Researcher: The target is an Actinomycetes protein containing an abortive infection protein-like C-terminal domain. Its site is mostly helical, with hydrophobic side chains flanked by charged ones.

Target: MRIDDFFQESPDTGNPWDSQETELNSELLTQLAQGTAPDPKPLETALSLTRFVREEFEAFGTEPAGLRISEEEARAALRTLRLVLQRQGIEFKPPWRDFSSFKSHWLSEGAYGSWQARRDILEKWFRPVQDQLEEAEEQQFMGELAKGISPHGDLGWTDVDDHISQLRQRFRSASTPVDYKDVGNRCVGVLEALSAHVYDPEVHCPPGLSEPPVDKTDIRIGAYIDHRLPGKSNEELRGLTKKASALAHKMKHSPKADRTTTGITADAVILLANILRRLEDG

Starting design, a 70-residue minibinder: MSPEELERALERDLQEHREMFADLRELERDLASSGPLSERARQEERAIIADLKRKIEAQIRRIEAKQAQR

Computed backbone of the complex, before any changes:
């Protein structure tokens, strides 16, 4: 959820000349506080609610004409935020609970007459929470594979597609170092399936030379690229495709110690597969 | 691991990630200039590269933070 999702249109007054106004969605905040809200992105919601509550308390302490919520709504929003953060494993216990107690706190801190001193109080309490949530959201992004938007799953690349599907499924279930090693093996499997699909020794192996072993996927795919994209007219596309191959093979040799490094490897391998498939389509 | 061994390992790890980032930037440039790919194909590959760049940048920051704590 984003900040705008915490607001709803005010009930219709029956007057067609009234502007549509927005108000805080108190039912949604209650559901978020109880953990019963349908929320597909809990970290995004926690971060958005943190920023929203911070913005409102800052407005109260500086330019209150920018306030969007009342004192009672601020108390409810701050309580909801504490419960949302607690479910994320984050303790948040500022020495205030509403606008009035925030004012009492900044007076006790000697922040009267200084808007910056009031912002500094909010920075002290909110920054650690925002940093934890931003790191958690980044770790979630780092732990997810890039979404494929390719329409090419039905073009006779069934073995490669099956390996990519198994790679994605294995990565979703992975949580331990042994699991990440297994995902790394799936990445190798995709490269070998990809090589087997595009490489033909009768076409790509020079006369008088030995065929590269099946595990030398960088050499086999490189030979395919050179043959598929010959000459000066293909120099740019050949260079692009070779760079994608070099990246995937460099990532293949990276340690698979955690979800992040394993996910980078998987994404690099999928990128190569997508580029080579598009060469065949074009 | 000795402090010197740890420092060398962090430096190798940092160098490898910087090289991967440079490779991705070069790939992104070449993809943008490639004429044979369709616009939808370019958008898909561009999105994957953008995600990879962001992930590698995050790893670089983590390695640099580890170096700064020494």
């Amino acid at each position: 959820m984003r900040i705008d999702d915490f607001f709803q249109e005010s009930p219709d007054t029956g007057n067609p000349w009234d502007s549509q106004e927005t108000e805080l969605n108190s039912e949604l905040l209650t559901q978020l506080a109880q953990g019963t809200a349908p929320d597909p992105k809990p970290l995004e919601t926690a971060l958005s609610l943190t920023r929203f509550v911070r913005e409102e308390f800052e407005a109260f302490g500086t330019e209150p004409a920018g306030l969007r919520i009342s004192e009672e709504e601020a108390r409810a929003a701050l309580r909801t935020l504490r419960l949302v953060l607690q479910r994320q494993g984050i303790e948040f216990k500022p020495p205030w609970r509403d606008f009035s107690s925030f004012k009492s706190h900044w007076l006790s801190e000697g922040a009267y007459g200084s808007w910056q001193a009031r912002r500094d109080i909010l920075e002290k309490w909110f920054r650690p929470v925002q940093d934890q949530l931003e790191e958690a959201e980044e770790q979630q992004f780092m732990g997810e594979l890039a979404k494929g938007i390719s329409p090419h799953g039905d073009l006779g690349w069934t073995d490669v597609d099956d390996h990519i599907s198994q790679l994605r499924q294995r990565f979703r279930s992975a949580s331990t170092p042994v699991d990440y090693k297994d995902v790394g093996n799936r990445c190798v499997g995709v490269l070998e399936a990809l090589s087997a699909h595009v490489y033909d020794p009768e076409v790509h192996c020079p006369p008088g030379l030995s065929e590269p072993p099946v595990d030398k996927t960088d050499i086999r795919i490189g030979a395919y690229i050179d043959h598929r994209l010959p000459g000066k007219s293909n120099e740019e596309l050949r260079g692009l495709t070779k760079k994608a191959s070099a990246l995937a093979h460099k990532m293949k040799h990276s340690p698979k110690a955690d979800r992040t490094t394993t996910g980078i490897t998987a994404d690099a391998v999928i990128l190569l597969a997508n580029i080579l498939r598009r060469l065949e389509d074009g | 691991m000795s402090p010197e061994e740890l420092e060398r390992a962090l430096e190798r790890d940092l160098q490898e990630h910087r090289e991967m980032f440079a490779d991705l930037r070069e790939l992104e440039r070449d993809l943008a200039s490639s004429g044979p790919l369709s616009e939808r194909a370019r958008q898909e590959e561009r999105a994957i590269i953008a995600d990879l760049k962001r992930k590698i940048e995050a790893q670089i920051r983590r390695i640099e933070a580890k170096q700064a704590q020494r």

Modeller: All the structures and binding outcomes here are computed, not measured.

Researcher: The starting design is our template until a variant beats it. Its L52, in helix 2, rests against target I264 and D267. Is L52→A expected to keep, gain or lose binding?

Modeller: Likely to lose binding. No reliable placement emerges, but alanine probably leaves a gap where leucine fits.

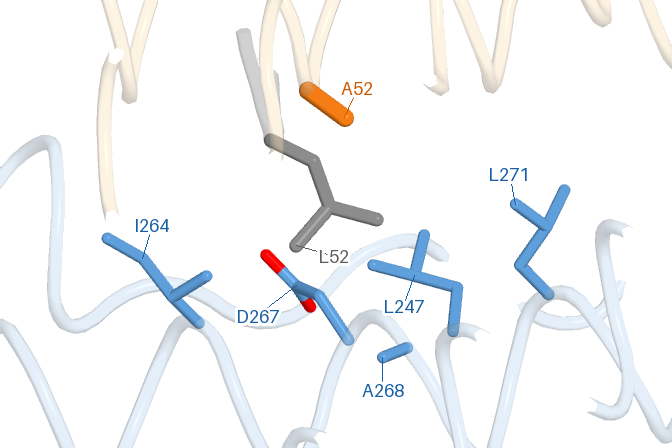
L52→A near target I264 and D267, with the old side chain gray, the new one orange and target residues blue. Dashes in these pictures mark polar contacts in a single prediction; some don't hold up in repeat predictions, and the text doesn't count them.

Researcher: Binder L27 touches target L240, K243 and A244; E45 meets target L271, I275 and R278; I48 touches target A146 and L271. Does L27→W + E45→W + I48→K make a weaker binder?

Modeller: Yes, far weaker in the prediction, with no dependable pose. Bulky rings and a new charge may disrupt hydrophobic packing, though the effects can't be separated.

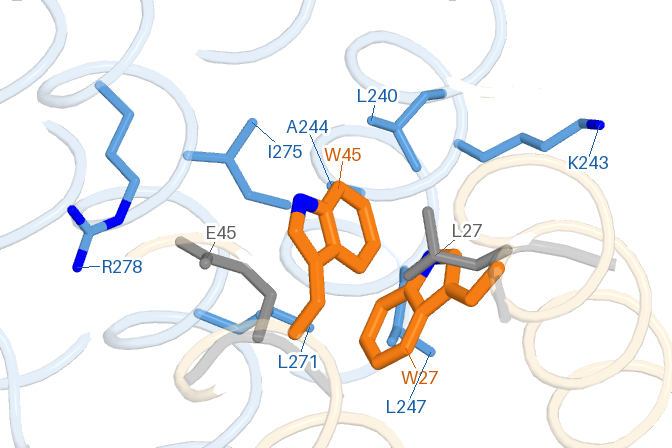
E45→W and L27→W laid onto the template's pose, near target L240, K243, L271 and R278.

Researcher: Binder R61 forms a salt bridge with target E138. Would you expect R61→K to loosen the hold?

Modeller: No, the predicted hold is about unchanged. Lysine makes no lasting contact, suggesting this bridge is dispensable. The template keeps arginine.

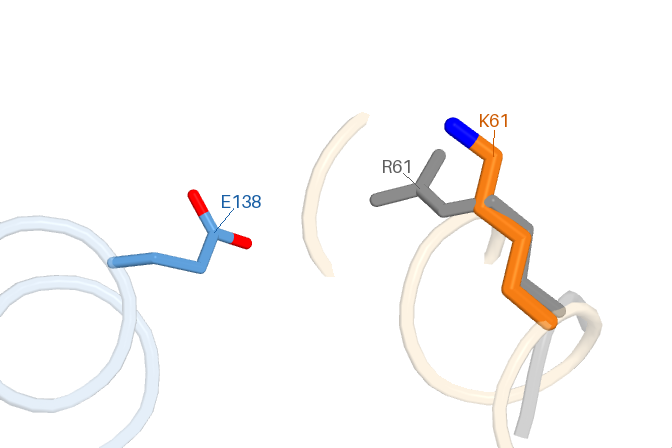
R61→K beside target E138.

Researcher: Binder M20 lies against target K250 and M251, F21 has no regular contact, and S33 grazes target E236. Claim: M20→Q + F21→L + S33→A beats the template. Agree or disagree?

Modeller: Agree, it is predicted to bind far better and becomes the template. Q20 keeps target M251, L21 stays off the target, and A33 settles against target E236. Elsewhere, binder E45 gains packing with target R278, while binder E44 and D51 lose target I149 and A146, respectively. Alanine may stabilize helix 1, but no single swap can take the credit.

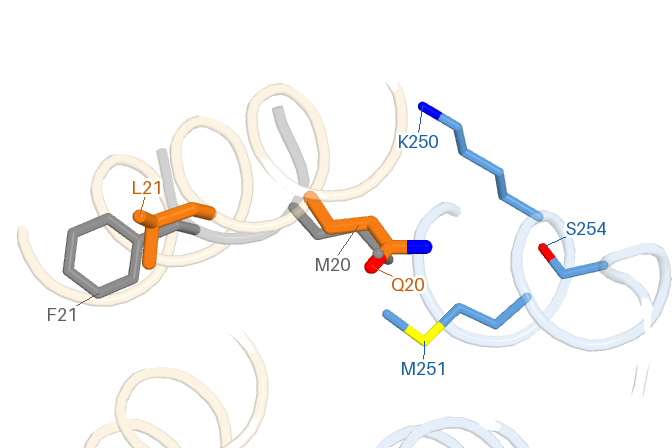
M20→Q and F21→L near target K250, M251 and S254.

Researcher: Binder E44 and E45 both pair with target R278, and binder E45 and I49 touch target L271. Should E44→Y + E45→D + I49→N keep, gain or lose binding?

Modeller: It is expected to lose a great deal, and its placement is uncertain. Removing one acid, shortening another and making a hydrophobic contact polar could each contribute.

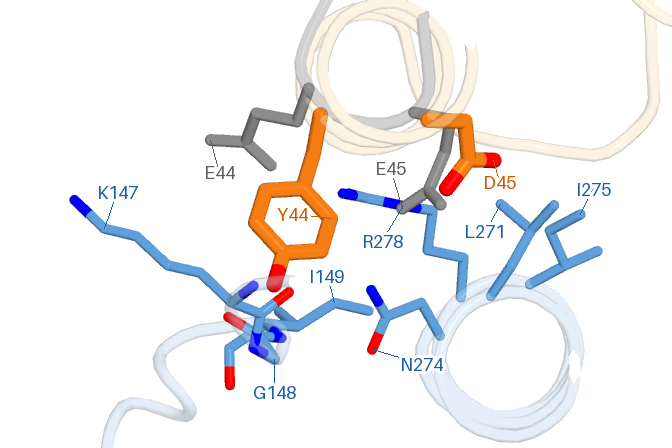
E45→D and E44→Y overlaid on the template's pose, near target L271, I275 and R278.

Researcher: Binder I48 sits against target A146 and L271. Does I48→E weaken binding?

Modeller: Yes, predicted binding is much weaker. No trustworthy pose emerges; burying a carboxylate among these nonpolar side chains is probably costly.

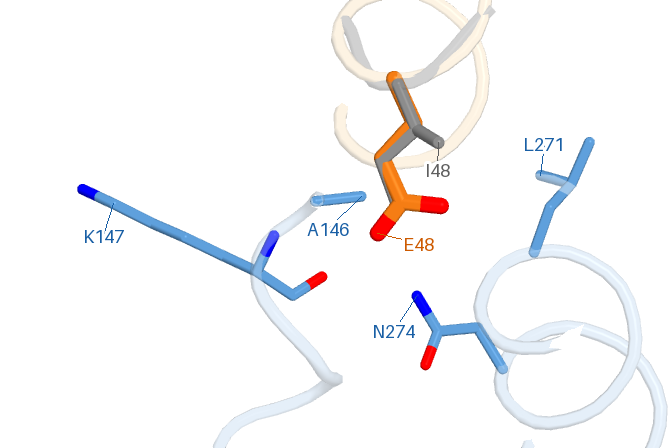
I48→E laid onto the template's pose, near target A146 and L271.

Researcher: Binder E26, in helix 1, bridges to target K243. Would E26→F loosen the hold?

Modeller: Yes, the modelled hold loosens sharply. The ring's contacts are unclear, but it cannot form a salt bridge, which may explain the loss.

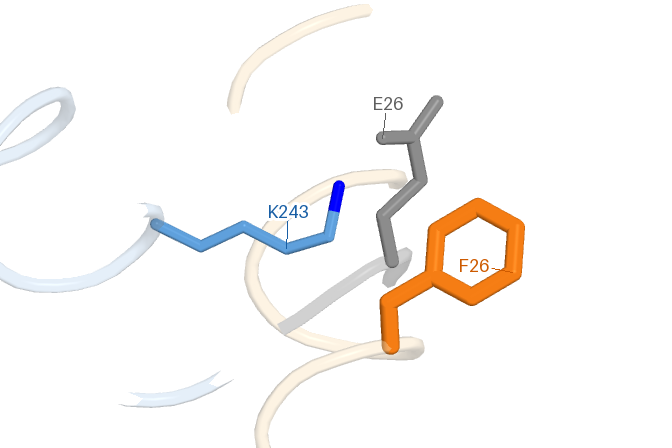
E26→F beside target K243.

Researcher: Besides that E26 bridge, binder R54 meets target E138 and F141. Binder K55 lies along target F141, M142 and I264, hydrogen-bonds to target E144's backbone and pairs with target D267. Claim: E26→Y + R54→I + K55→M binds better. Agree or disagree?

Modeller: Disagree; it is predicted to bind far worse, with no settled pose. All three swaps remove charges that have partners, a plausible shared cause.

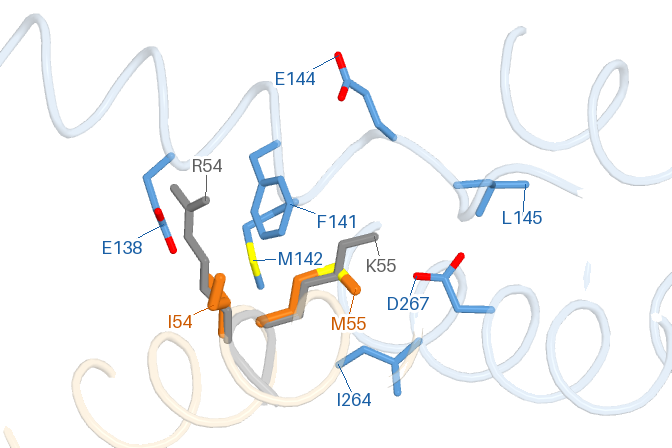
K55→M and R54→I overlaid on the template's pose, near target E138, F141, E144 and D267.

Researcher: Binder P36, in the loop, touches target L237, while binder A41 and E44 meet target R278. Is P36→G + A41→E + E44→R likely to keep, gain or lose binding?

Modeller: A large loss is predicted, without a clear pose. Rearranging the charges around target R278 may be responsible, though this round alone can't exclude the loop swap.

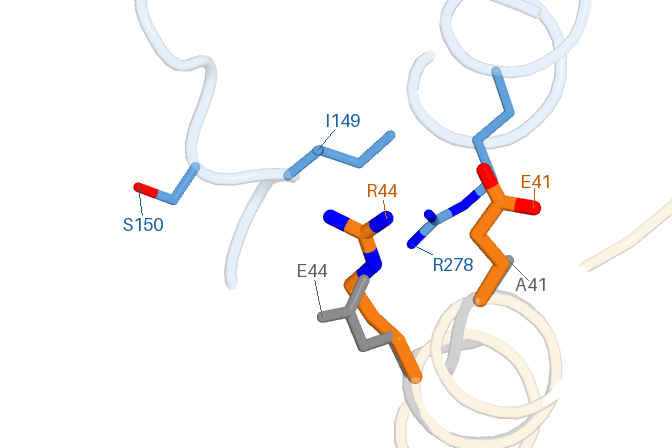
E44→R and A41→E laid onto the template's pose, near target I149, S150 and R278.

Researcher: K55→R keeps the charge that pairs with target D267. Does it make a weaker binder?

Modeller: Yes, far weaker by prediction, and it can't be placed reliably. Charge seems insufficient: arginine's broad tip may not fit where lysine reaches both target D267 and the E144 backbone.

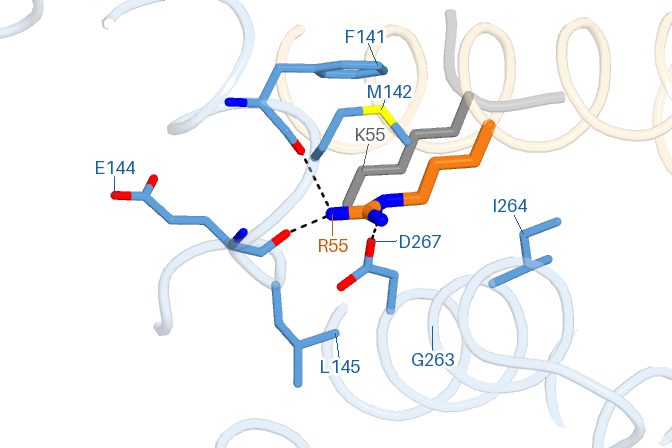
K55→R among target F141, M142, E144 and D267.

Researcher: Binder D23 forms a salt bridge with target K250. Would you expect D23→P to loosen the hold?

Modeller: Yes, the computed hold loosens greatly. Proline makes no stable contact, although binder E45 picks up target N274. Besides removing the bridge, proline probably distorts helix 1.

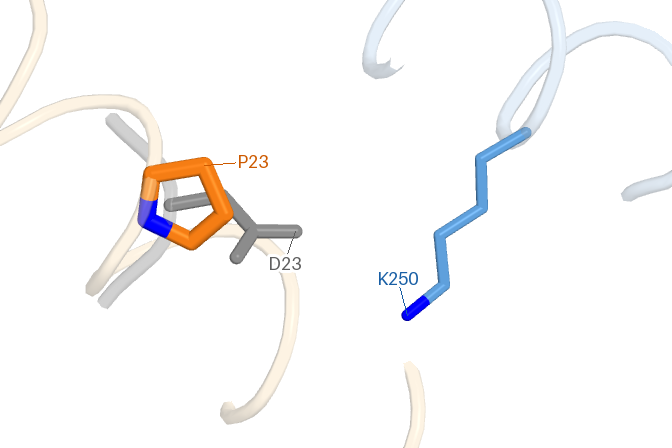
D23→P beside target K250.

Researcher: Back to binder L52, against target I264 and D267. Claim: L52→H improves on the template. Agree or disagree?

Modeller: Disagree; predicted binding is far worse, and the pose is uncertain. With the alanine result, this suggests the position needs both leucine's bulk and its nonpolar character.

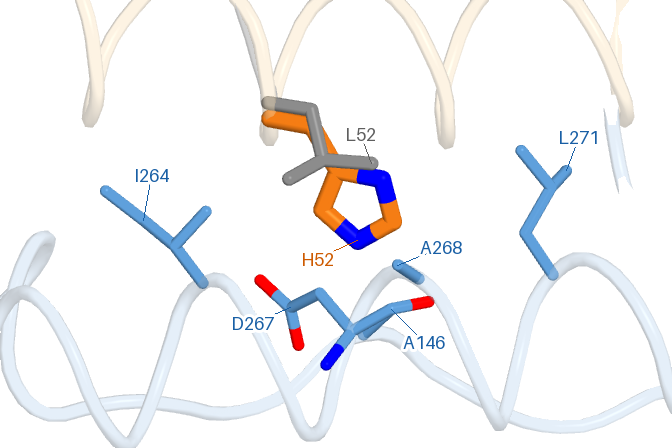
L52→H overlaid on the template's pose, near target I264, D267 and L271.

Researcher: Binder P36 rests on target L237. Is P36→G alone expected to keep, gain or lose binding?

Modeller: Expected to gain, so it joins the template. Glycine only brushes target L237, while binder E45 adds contact with target N274. A flexible loop may let the helices seat better. The earlier loss involving this swap now points to its companions.

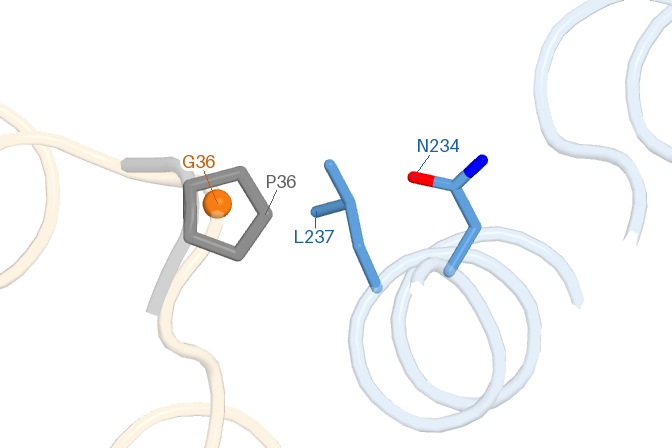
P36→G near target N234 and L237.

Researcher: Binder A41 nestles against target R278. Does A41→D weaken binding?

Modeller: Yes, modelled binding is much weaker, with no convincing pose. An acid near arginine sounds attractive, but space may be tight, and aspartate suits helices less than alanine does.

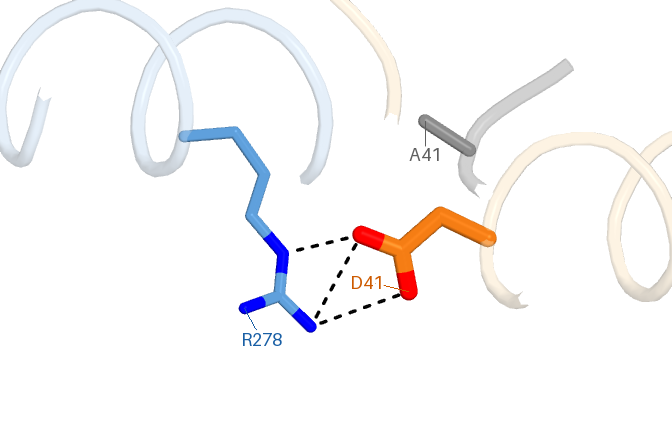
A41→D beside target R278.

Researcher: Binder Q59 touches target T260. Would Q59→M loosen the hold?

Modeller: No, the predicted hold is about the same, so glutamine stays. Methionine keeps target T260 and adds M142. Other contacts shift too, including a new bridge from binder D13 to target K256. The contacts don't explain why no gain follows.

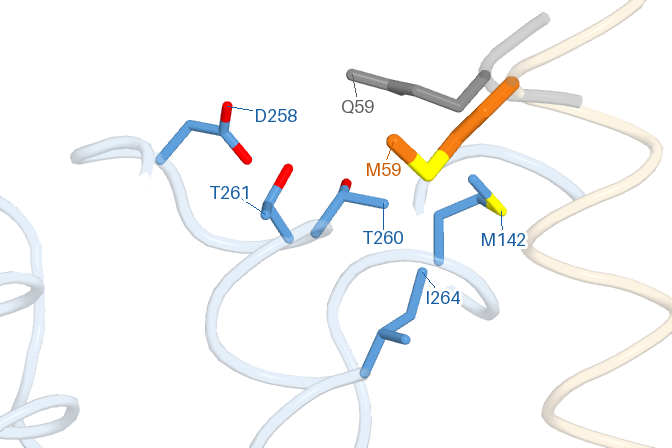
Q59→M near target M142 and T260.

Researcher: Binder E44 pairs with target R278. Claim: E44→R alone makes a better binder. Agree or disagree?

Modeller: Disagree; it is computed to bind far worse and has no reliable placement. Reversing the charge probably turns attraction into repulsion.

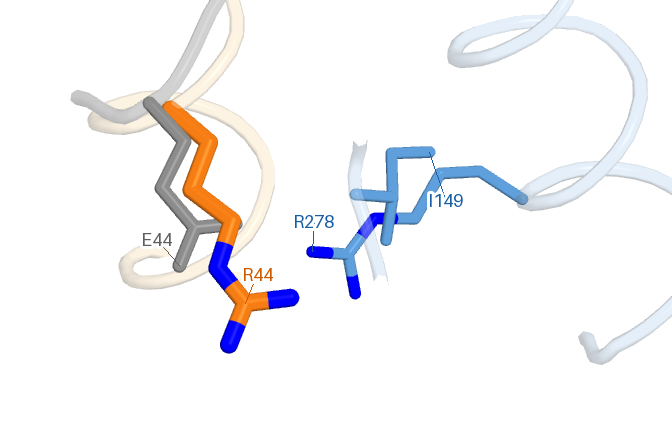
E44→R near target I149 and R278.

Researcher: Binder E45 also bridges to target R278, while lying against target L271, N274 and I275. Should E45→L keep, gain or lose binding?

Modeller: It is predicted to gain, and is carried forward. Leucine gives up the bridge and contacts target I149, N274 and I275. Helix 1 adds contacts too, including a hydrogen bond from binder D30 to target L240's backbone. This largely nonpolar patch probably suits leucine better than an acid, while binder E44 still pairs with target R278.

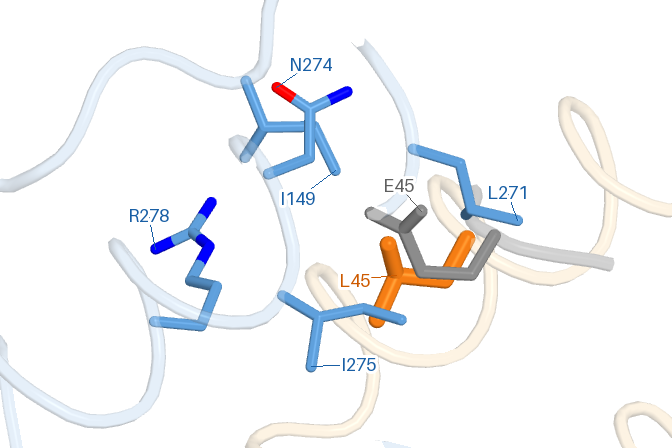
E45→L among target I149, L271, N274, I275 and R278.

Researcher: Which design is best overall?

Modeller: The one carrying M20→Q + F21→L + S33→A + P36→G + E45→L. It is predicted to bind far better than the start, with a confidently modelled interface.

Its sequence: MSPEELERALERDLQEHREQLADLRELERDLAASGGLSERARQELRAIIADLKRKIEAQIRRIEAKQAQR

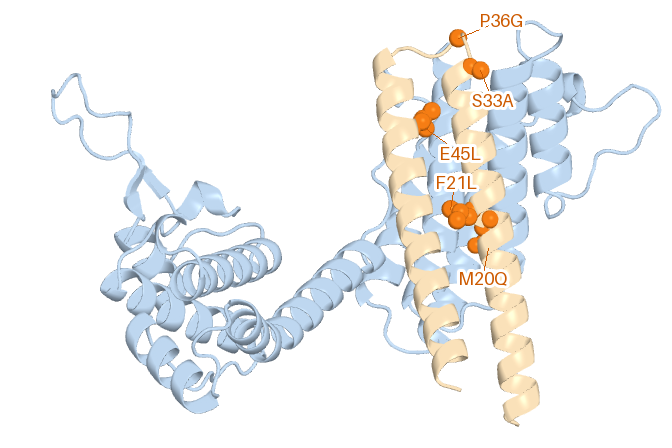
The final complex, with the target pale blue, the binder pale orange and side chains that differ from the start as orange spheres.

Researcher: What does this target want from a binder?

Modeller: The predictions favor medium-sized aliphatic side chains at binder positions 45, 48 and 52, covering target I149, I264, L271 and I275. Binder L24, L27 and L31 extend that surface onto target L240 and L247, though none is changed alone. Around it, they favor matched charges: binder E26 with target K243, E44 with target R278, and lysine itself at 55 with target D267. Binder D23 may matter for its bridge to target K250, for an intact helix, or both.

They also favor alanine at binder position 41, glycine at 36, and Q20, L21 and A33 as a set, while 59 tolerates methionine and 61 lysine. They argue against polar or undersized residues in the hydrophobic center, proline within helix 1, aspartate at 41 and a positive charge at 44.